# Reading an antibody interface with helicase BlpT

The target was the helicase BlpT from Streptococcus halichoeri, possibly a single domain of it.

Target sequence: MEDKKFLETALQKISNFREAVLNDIPDSMDKRKLLGYIDDAISGLKSSKKINNKTFINLERFYQSSSMLIGLSTLRLEGVCYITWRDYDKFHFDHVKPNLKLYGNVFLM

Starting antibody Fv: VH: EVQLQQSGPELVKPGASVKVSCKASGYNFTFSSMYWVKQNHGESLEWIAYINVLTGYKFYNQKFQGKATVTLDKSSSTAFMHLNSLTSEDSAVYYCARVGVLDDFWGQGTLVTVSA VL: QAVVTQESALTTSPGETVTLTCRSSTGAVAGLRDLNWVQEKPDHLFSGLIGVASFRFPGVPARFSGSLTGDKAVLTITGAQTEDEAIYFCALRSNGRLVFGGGTKLTVL

In silico complex, binder last:
């Protein structure tokens, strides 16, 4: 996937998830944590002009931190939140995970 | 380019109803939300309602409960706001707006004038 | 319900740096991160400037920046220009709600 297309697509999908989280989940500390992970990911993508190993590592960190928080908290991803998270999850699997293997093991950072 | 094109101005008598339309283009309408906003003569802004396009979920400012009703026509990418039982206090400019994290787009406004 | 407060009017001169502030009655920290800045020019022309307190929207001049400081959100115009004369609103977003400040009329003389 072309660098510009990748960055724009990632930004849009993570932004769609952010809108759903903000609007459709009751306020809580765990919601604030999740928004924090999302905002960090958005900030990193907006500051990038090209894809590199750091891009994929940062997206993997966002994915793992968010997945762990969702799984271990009382956050319930339903409706728009679930749909938008699944949409990003597919993008992450198709376009982020393969590039982590290509650019080296994330554990060696 | 993102555009929100609103219906034209309305001049009506007290007790009438109006329906403001907001046609969206240039983005994925399905994964979006729409806000409706009133601008009073003193130029203050009041949020009226929120609607999630994907689910149809609606949330109203308590001040506008019973006054405003928002709906969608997904096939035409159009949002609607219906205002009933109009009084002179409803005379204002009304906006649809997409307010988000990556962009913020406003319709051009629809002037509603309620005059005896 | 949150109350959002802004300066009613400010005056500056071309080339000067001016700051506009926005406060929420419910607290400063996480609650202000979901704040947008919007510019209104004559004939009810609304243009978004900043989202998530600091994300400048595409096409917005670089002289506009947003930040959070303690209990307030700040819009900074570095090197104000005559065309920046406008009314500036902040809008706090929470759970589908949108709470506007009263607006700051900026005069550039």
């Amino acid at each position: 996937m072309e660098d510009k297309k990748f960055l724009e697509t990632a930004l849009q999908k993570i932004s769609n998830f952010r809108e759903a989280v903000l609007n459709d989940i009751p306020d809580s500390m765990d919601k604030r944590k999740l928004l924090g992970y999302i905002d960090d990911a958005i900030s990193g993508l907006k500051s990038s002009k090209k894809i590199n190993n750091k891009t994929f590592i940062n997206l993997e960190r966002f994915y793992q931190s968010s997945s762990m928080l969702i799984g271990l908290s009382t956050l319930r991803l339903e409706g728009v939140c679930y749909i938008t998270w699944r949409d990003y999850d597919k993008f992450h699997f198709d376009h982020v995970k393969p590039n982590l293997k290509l650019y080296g093991n994330v554990f060696l950072m | 380019e993102v555009q929100l094109q609103q219906s034209g101005p309305e001049l009506v008598k007290p007790g009438a109803s109006v329906k403001v339309s907001c046609k969206a283009s240039g983005y994925n309408f399905t994964f979006s939300s729409m806000y409706w906003v009133k601008q009073n003569h003193g130029e203050s802004l009041e949020w009226i309602a929120y609607i999630n396009v994907l689910t149809g979920y609606k949330f109203y400012n308590q001040k506008f409960q019973g006054k405003a009703t928002v709906t969608l026509d997904k096939s035409s990418s159009t949002a609607f706001m219906h205002l009933n039982s109009l009084t002179s206090e409803d005379s204002a400019v009304y906006y649809c707006a997409r307010v988000g994290v990556l962009d913020d787009f406003w319709g051009q406004g629809t002037l509603v004038t309620v005059s005896a | 319900q949150a109350v959002v407060t802004q300066e009613s009017a400010l005056t500056t001169s071309p080339g000067e740096t001016v700051t506009l502030t926005c406060r929420s009655s419910t607290g400063a920290v996480a609650g202000l991160r979901d704040l947008n800045w919007v510019q209104e020019k004559p004939d009810h022309l609304f243009s978004g400037l900043i989202g998530v307190a600091s994300f400048r929207f595409p096409g917005v001049p670089a002289r506009f920046s947003g930040s959070l400081t303690g209990d307030k959100a700040v819009l900074t115009i570095t090197g104000a220009q005559t065309e920046d004369e406008a009314i500036y609103f902040c809008a706090l977003r929470s759970n589908g709600r949108l709470v506007f400040g009263g607006g700051t009329k900026l005069t550039v003389l």

All structures and binding effects here came from prediction, not laboratory measurement. Heavy- and light-chain residues carry the prefixes H: and L:, target residues carry none, and numbering is sequential along each chain.

The starting design sat on a mostly helical surface. H:Val101 and H:Leu102, in CDR-H3, lay against Leu11, Gln12, Ser15 and Arg18. H:Phe31, H:Leu54 and H:Thr55 covered the Val80/Ile83 patch, and H:Tyr50 hydrogen-bonded to Asn23. L:Asp34 formed salt bridges with Arg18 and Arg32, L:Arg93 formed one with Glu19, and L:Phe55 rested on Ile42 and Lys46.

## Trial 1: L:S94G

Under L:S94G, the predicted interface became stronger. In CDR-L3, the serine had grazed Asp27, whereas the glycine grazed Leu22 and Asn23. Elsewhere, H:Asn52 came to rest on Val80. Such light contacts explain little, but glycine's backbone freedom may have helped the loop settle. This became the best design so far.

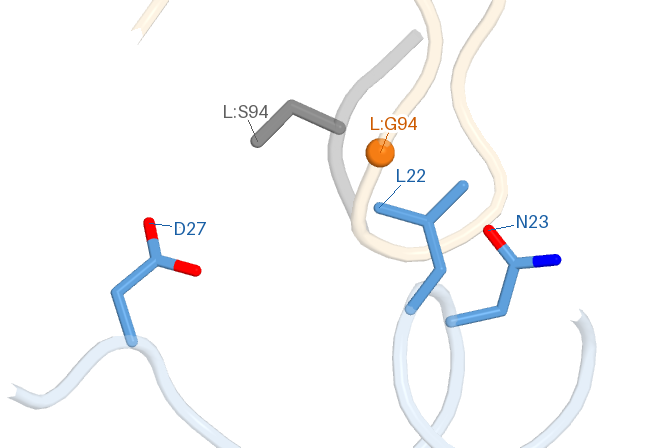
L:S94G near Leu22, Asn23 and Asp27, with the old side chain in gray, the new in orange and target residues in blue. The close-ups each come from a single predicted structure, whose polar contacts are dashed; the description keeps to bonds found in a majority of the models.

## Trial 2: L:D34Y

When the binder carried L:D34Y, its predicted affinity fell sharply. The CDR-L1 aspartate had paired with Arg18 and touched Leu22. The variant could not be placed reliably, so its contacts were unknown. Losing the charge partner of Arg18, adding a bulky ring, or both probably caused the drop. Aspartate stayed.

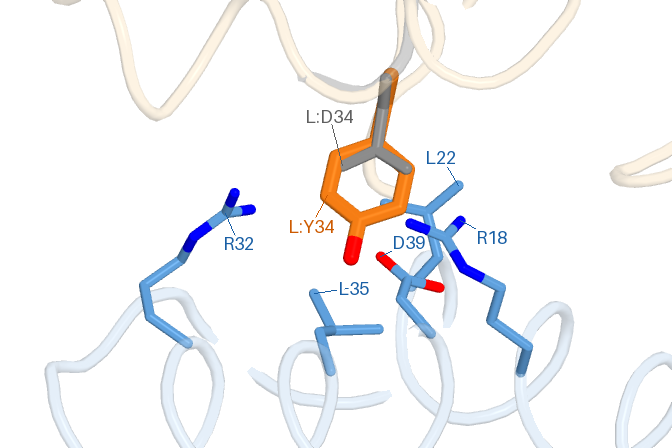
L:D34Y laid onto the earlier design's pose, near Arg18, Leu22, Arg32, Leu35 and Asp39.

## Trial 3: H:Y35S/H:T55F

Swapping in H:Y35S/H:T55F gave a weaker predicted binder. H:Phe55, in CDR-H2, extended the threonine's contact with Val80 to Gly79 and Ile83. However, H:Ser35 lost the tyrosine's faint touch on Asn23, H:Asn52 left Val80, and H:Val101 left Ser15. Either substitution could have been responsible, and neither was kept.

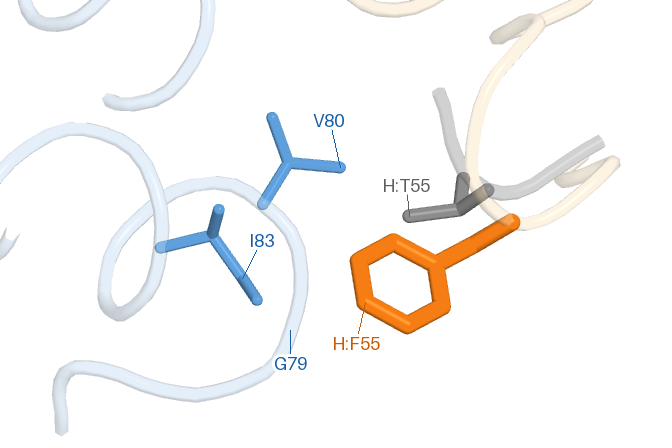
H:T55F beside Gly79, Val80 and Ile83.

## Trial 4: L:N95Y

Once L:N95Y was made, the modelled interaction remained about as strong as in the best design so far. The CDR-L3 asparagine had hydrogen-bonded to Leu22, Asn23 and Lys31. Tyrosine retained only the backbone-to-backbone bond with Leu22, but lay against Asp24, Ile25 and Pro26. The new packing apparently offset the lost bonds. Asparagine was retained.

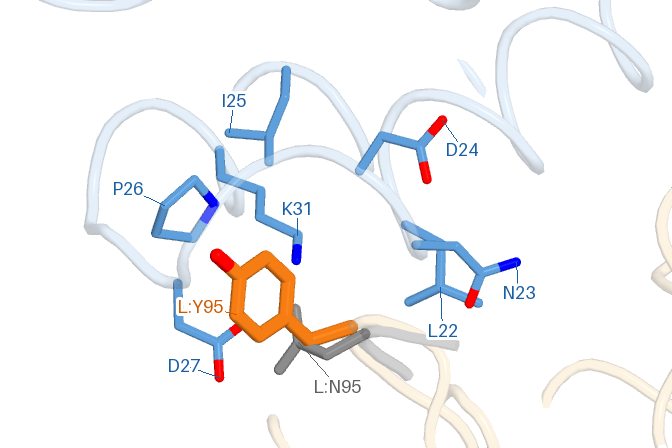
L:N95Y beside the stretch from Leu22 to Asp27, and Lys31.

## Trial 5: H:Y35W/H:N52W

Under H:Y35W/H:N52W, the computed interface was neither clearly stronger nor weaker. H:Trp35 only brushed Glu19 and Asn23. H:Trp52, in CDR-H2, kept the asparagine's contact with Val80, added Asn16, Glu19 and Ala20, and hydrogen-bonded to Asp24. The cost of covering polar groups may have cancelled the benefit of a larger footprint. The pair was set aside.

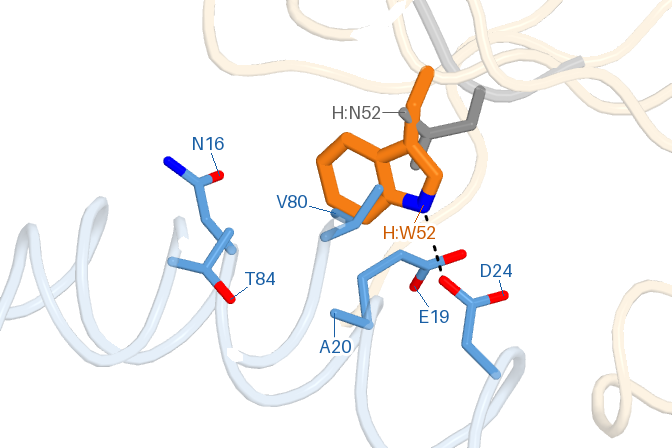
H:N52W among Asn16, Glu19, Ala20, Asp24, Val80 and Thr84.

## Trial 6: L:A30N

With L:A30N in the binder, its expected affinity held steady. The CDR-L1 alanine had made no consistent contact, and asparagine scarcely reached Arg32. This side chain seemed too peripheral to matter much, and alanine stayed.

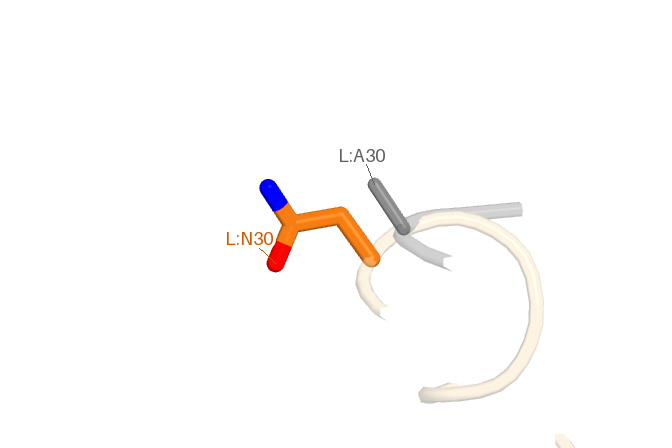
L:A30N, with no target residue near enough to be drawn.

## Trial 7: L:F55Y/L:G94S

Swapping in L:F55Y/L:G94S left the binder weaker in the prediction. In CDR-L2, tyrosine kept the phenylalanine's contact with Lys46 but lost Ile42. L:Ser94 grazed Leu22 and Asp27, and neighbouring L:Asn95 lost its hydrogen bond to Lys31. Restoring serine undid trial 1 and plausibly contributed, leaving the tyrosine's own effect uncertain. Both were dropped.

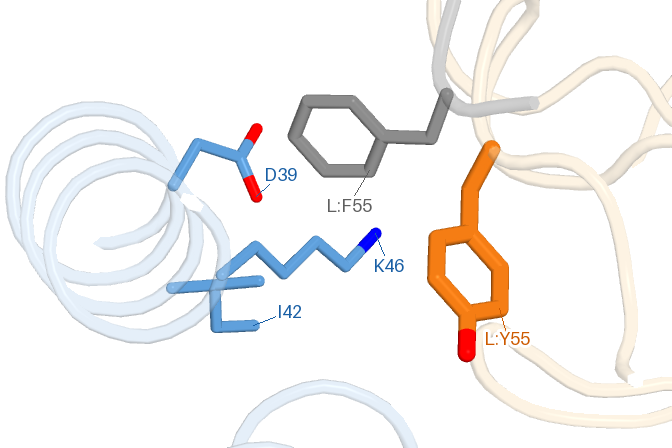
L:F55Y near Asp39, Ile42 and Lys46.

## Trial 8: H:G56N/L:G94N

Once H:G56N/L:G94N was made, the predicted interaction was undermined. Neither residue at H:56, in CDR-H2, held a contact with the target. L:Asn94 gained hydrogen bonds to Asp27 and Lys31, and H:Tyr50 regained its bond to Asn23, while H:Asn52 left Val80. Replacing either glycine may have strained a loop by more than the new bonds repaid. Both glycines remained.

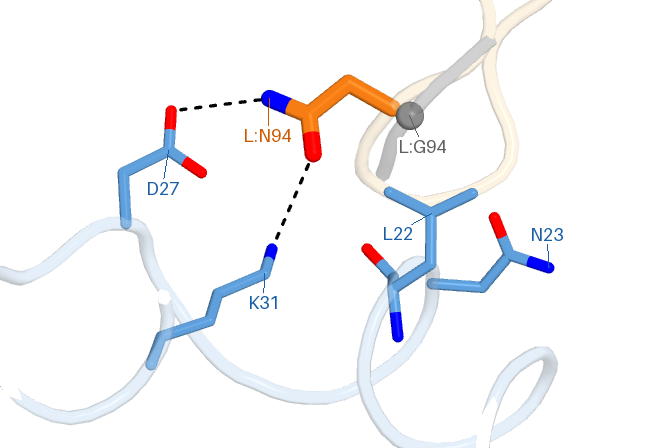
L:G94N beside Leu22, Asn23, Asp27 and Lys31.

## Trial 9: L:G94F/L:N95T

Under L:G94F/L:N95T, the modelled interface became weaker. Despite its size, L:Phe94 merely skimmed Leu22 and Asn23, as glycine had. L:Thr95 rested on Asn23 but lost the asparagine's hydrogen bonds, including the backbone bond to Leu22 that tyrosine had preserved. A shifted CDR-L3 backbone could explain this, though either substitution might have caused it. Neither went forward.

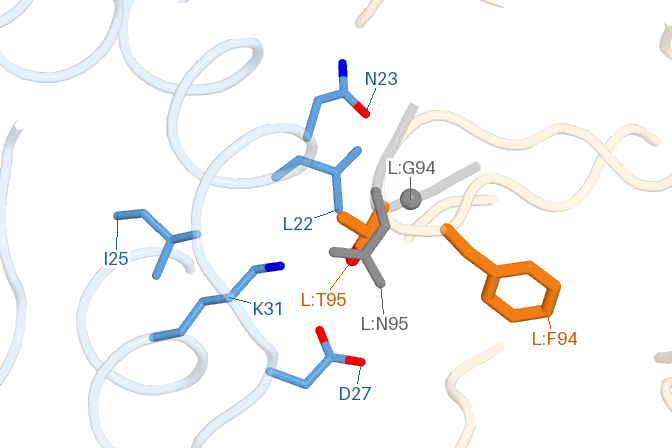
L:G94F/L:N95T near Leu22, Asn23, Ile25, Asp27 and Lys31.

## Trial 10: L:V52D

When the binder carried L:V52D, its computed affinity plunged. The CDR-L2 valine had lain against Arg18, and the variant yielded no trustworthy binding pose. An aspartate might seem a natural partner for arginine, but Asp39 was also close, and L:Asp34 already paired with Arg18. Repulsion or burial of the added charge was a plausible cause. Valine stayed.

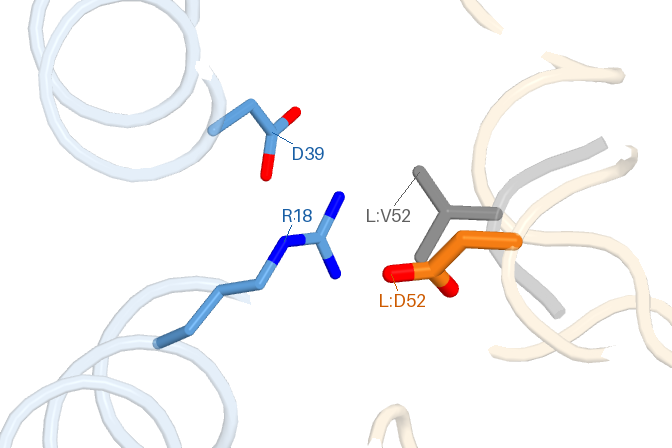
L:V52D near Arg18 and Asp39.

## Trial 11: H:T55N/H:G100T

Swapping in H:T55N/H:G100T produced a stronger predicted binder. H:Asn55 touched Val80, as the threonine had. In CDR-H3, H:Thr100 pressed against Glu19, which glycine had hardly reached. H:Phe31 also picked up Thr84, while H:Asn52 left Val80. Filling space beside Glu19 may have helped, but the substitutions were not tested separately. Both entered the best design so far.

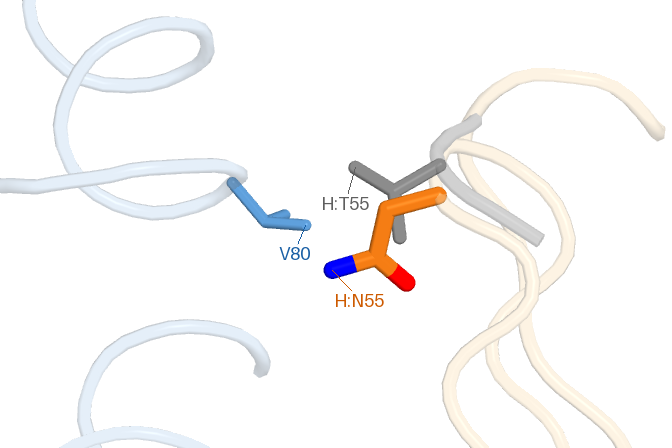
H:T55N beside Val80.

## Trial 12: L:F55E

Once L:F55E was made, the modelled interaction was strengthened. The phenylalanine had by now been resting on Ser43, whereas glutamate formed a salt bridge with Lys46. CDR-L1 also engaged more closely: the L:Ala30 backbone hydrogen-bonded to Arg32, and L:Leu32 met Asp27 and Lys31. L:Asp34 and L:Arg93 lost contact with Leu22. A complementary charge seemed to suit this polar spot better than a ring, and glutamate was carried forward.

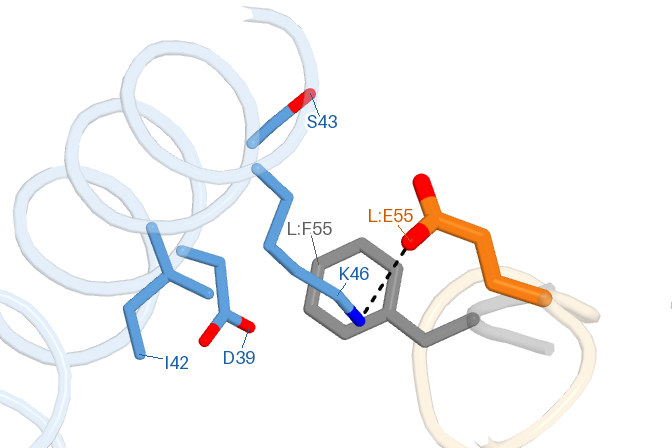
L:F55E near Asp39, Ile42, Ser43 and Lys46.

## Trial 13: H:L54F/L:R93N

Under H:L54F/L:R93N, the predicted interface weakened. H:Phe54 covered Val80 as well as the leucine's partner, Ile83. L:Asn93 only brushed Leu22 and Asn23, removing both the arginine's unfavorable approach to Arg18 and its salt bridge with Glu19. H:Thr100 and H:Val101 also lost their hold on Glu19, although H:Ser33 gained hydrogen bonds to it. Disruption around Glu19 was a likely cause, but the phenylalanine could not be excluded. The pair was discarded.

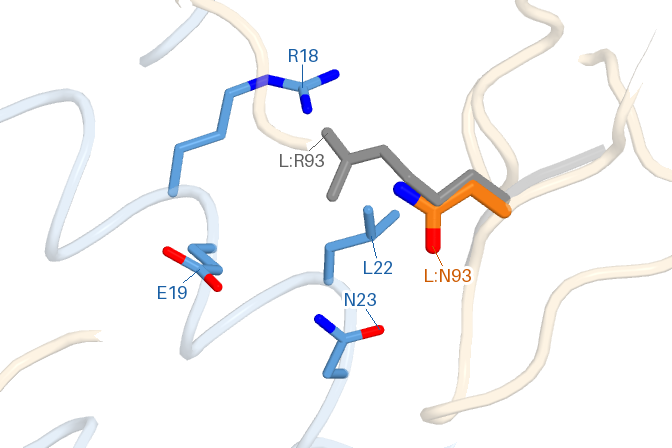
L:R93N among Arg18, Glu19, Leu22 and Asn23.

## Trial 14: L:N95S/L:G96R

With L:N95S/L:G96R in the binder, its expected affinity rose. L:Ser95 gave up the hydrogen bond to Lys31 but preserved the backbone bond to Leu22. L:Arg96 kept the glycine's backbone bond to Asn23, lay along Asn23 and Asp24, and formed a salt bridge with Asp24. That charge pair offered a plausible explanation, although its effect was not isolated. Both substitutions joined the best design so far.

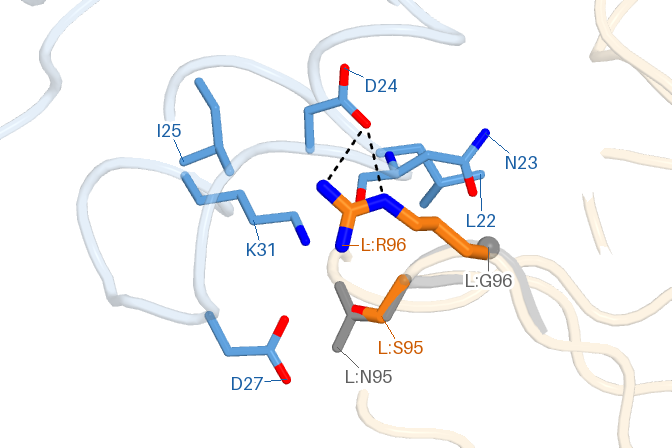
L:N95S/L:G96R beside Leu22 to Ile25, Asp27 and Lys31.

## Trial 15: H:Y50S

Swapping in H:Y50S gave a much weaker predicted binder. The CDR-H2 tyrosine had lain against Asn23, whereas serine made no lasting contact. Removing the ring probably left a gap and may have deprived nearby loops of support. Tyrosine was retained.

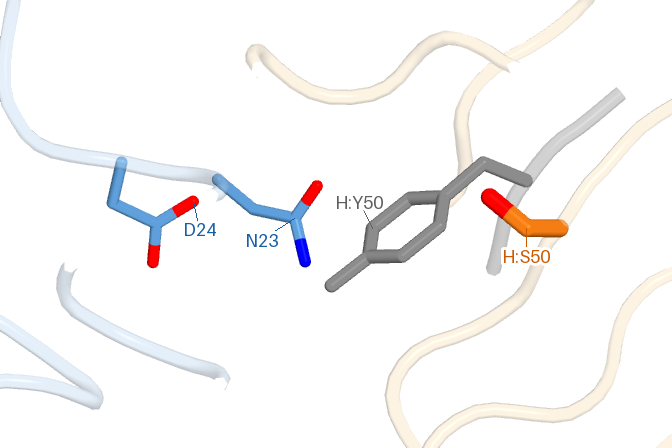
H:Y50S near Asn23 and Asp24.

## Trial 16: L:L32G

Once L:L32G was made, the computed interaction was essentially preserved. The CDR-L1 leucine had touched Asp27, Lys31 and Arg32, while glycine only skimmed that area. The L:Ala30 bond to Arg32 and the L:Val52 contact with Arg18 disappeared. However, L:Asp34 and L:Arg93 regained Leu22, and L:Arg33 moved away from the like-charged Lys31. These changes apparently balanced, and leucine stayed.

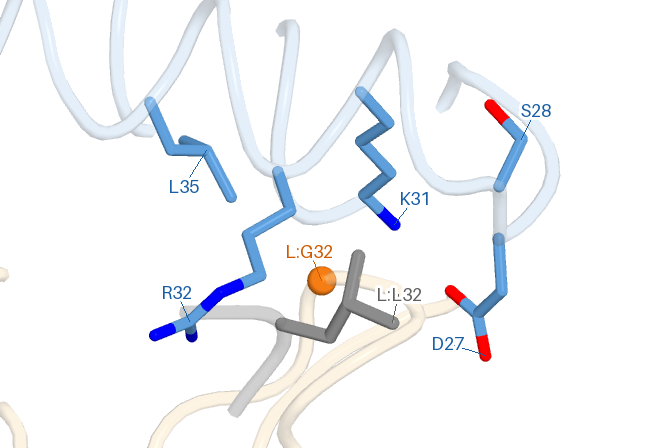
L:L32G near Asp27, Ser28, Lys31, Arg32 and Leu35.

## What the predictions favored

The best design overall came from trial 14 and carried H:T55N/H:G100T/L:F55E/L:S94G/L:N95S/L:G96R. It had a confidently modelled interface and was predicted to bind far better than the starting design.

Final sequences: VH: EVQLQQSGPELVKPGASVKVSCKASGYNFTFSSMYWVKQNHGESLEWIAYINVLNGYKFYNQKFQGKATVTLDKSSSTAFMHLNSLTSEDSAVYYCARVTVLDDFWGQGTLVTVSA VL: QAVVTQESALTTSPGETVTLTCRSSTGAVAGLRDLNWVQEKPDHLFSGLIGVASERFPGVPARFSGSLTGDKAVLTITGAQTEDEAIYFCALRGSRRLVFGGGTKLTVL

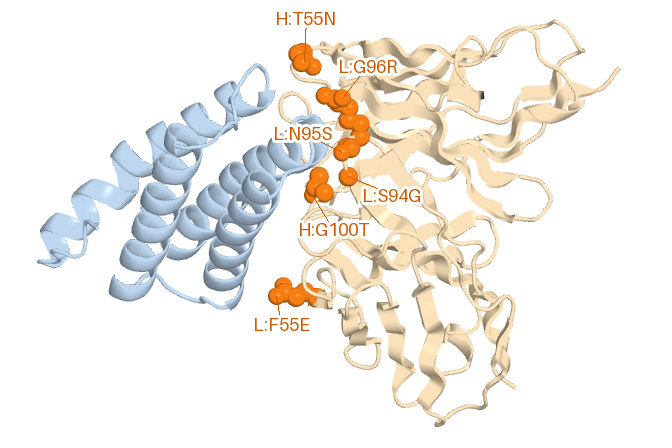
The final complex, with the target in pale blue, the binder in pale orange and side chains that differ from the start as orange spheres.

The predictions favored a binder anchored around Arg18, Glu19 and Asn23. The clearest preferences were for an acid at L:34 and a small nonpolar side chain at L:52, both against Arg18, and an aromatic ring at H:50 against Asn23. Nonpolar H:Val101, H:Leu102 and H:Leu54 supplied packing throughout, though their contributions were not isolated.

Well-placed charges were also favored: glutamate at L:55 for Lys46 and, on evidence from paired substitutions, arginines at L:93 for Glu19 and L:96 for Asp24. The preferred CDR-L3 had glycine at L:94 and a backbone bond from L:95 to Leu22. Threonine at H:100 and asparagine at H:55 helped as a pair, while L:30 and L:32 tolerated the changes tried.

The predictions argued most strongly against trading the L:34 acid for a ring, putting an acid at L:52, or shrinking H:50. Larger aromatics around Val80 and Ile83 added contacts, but no variant carrying them improved predicted binding.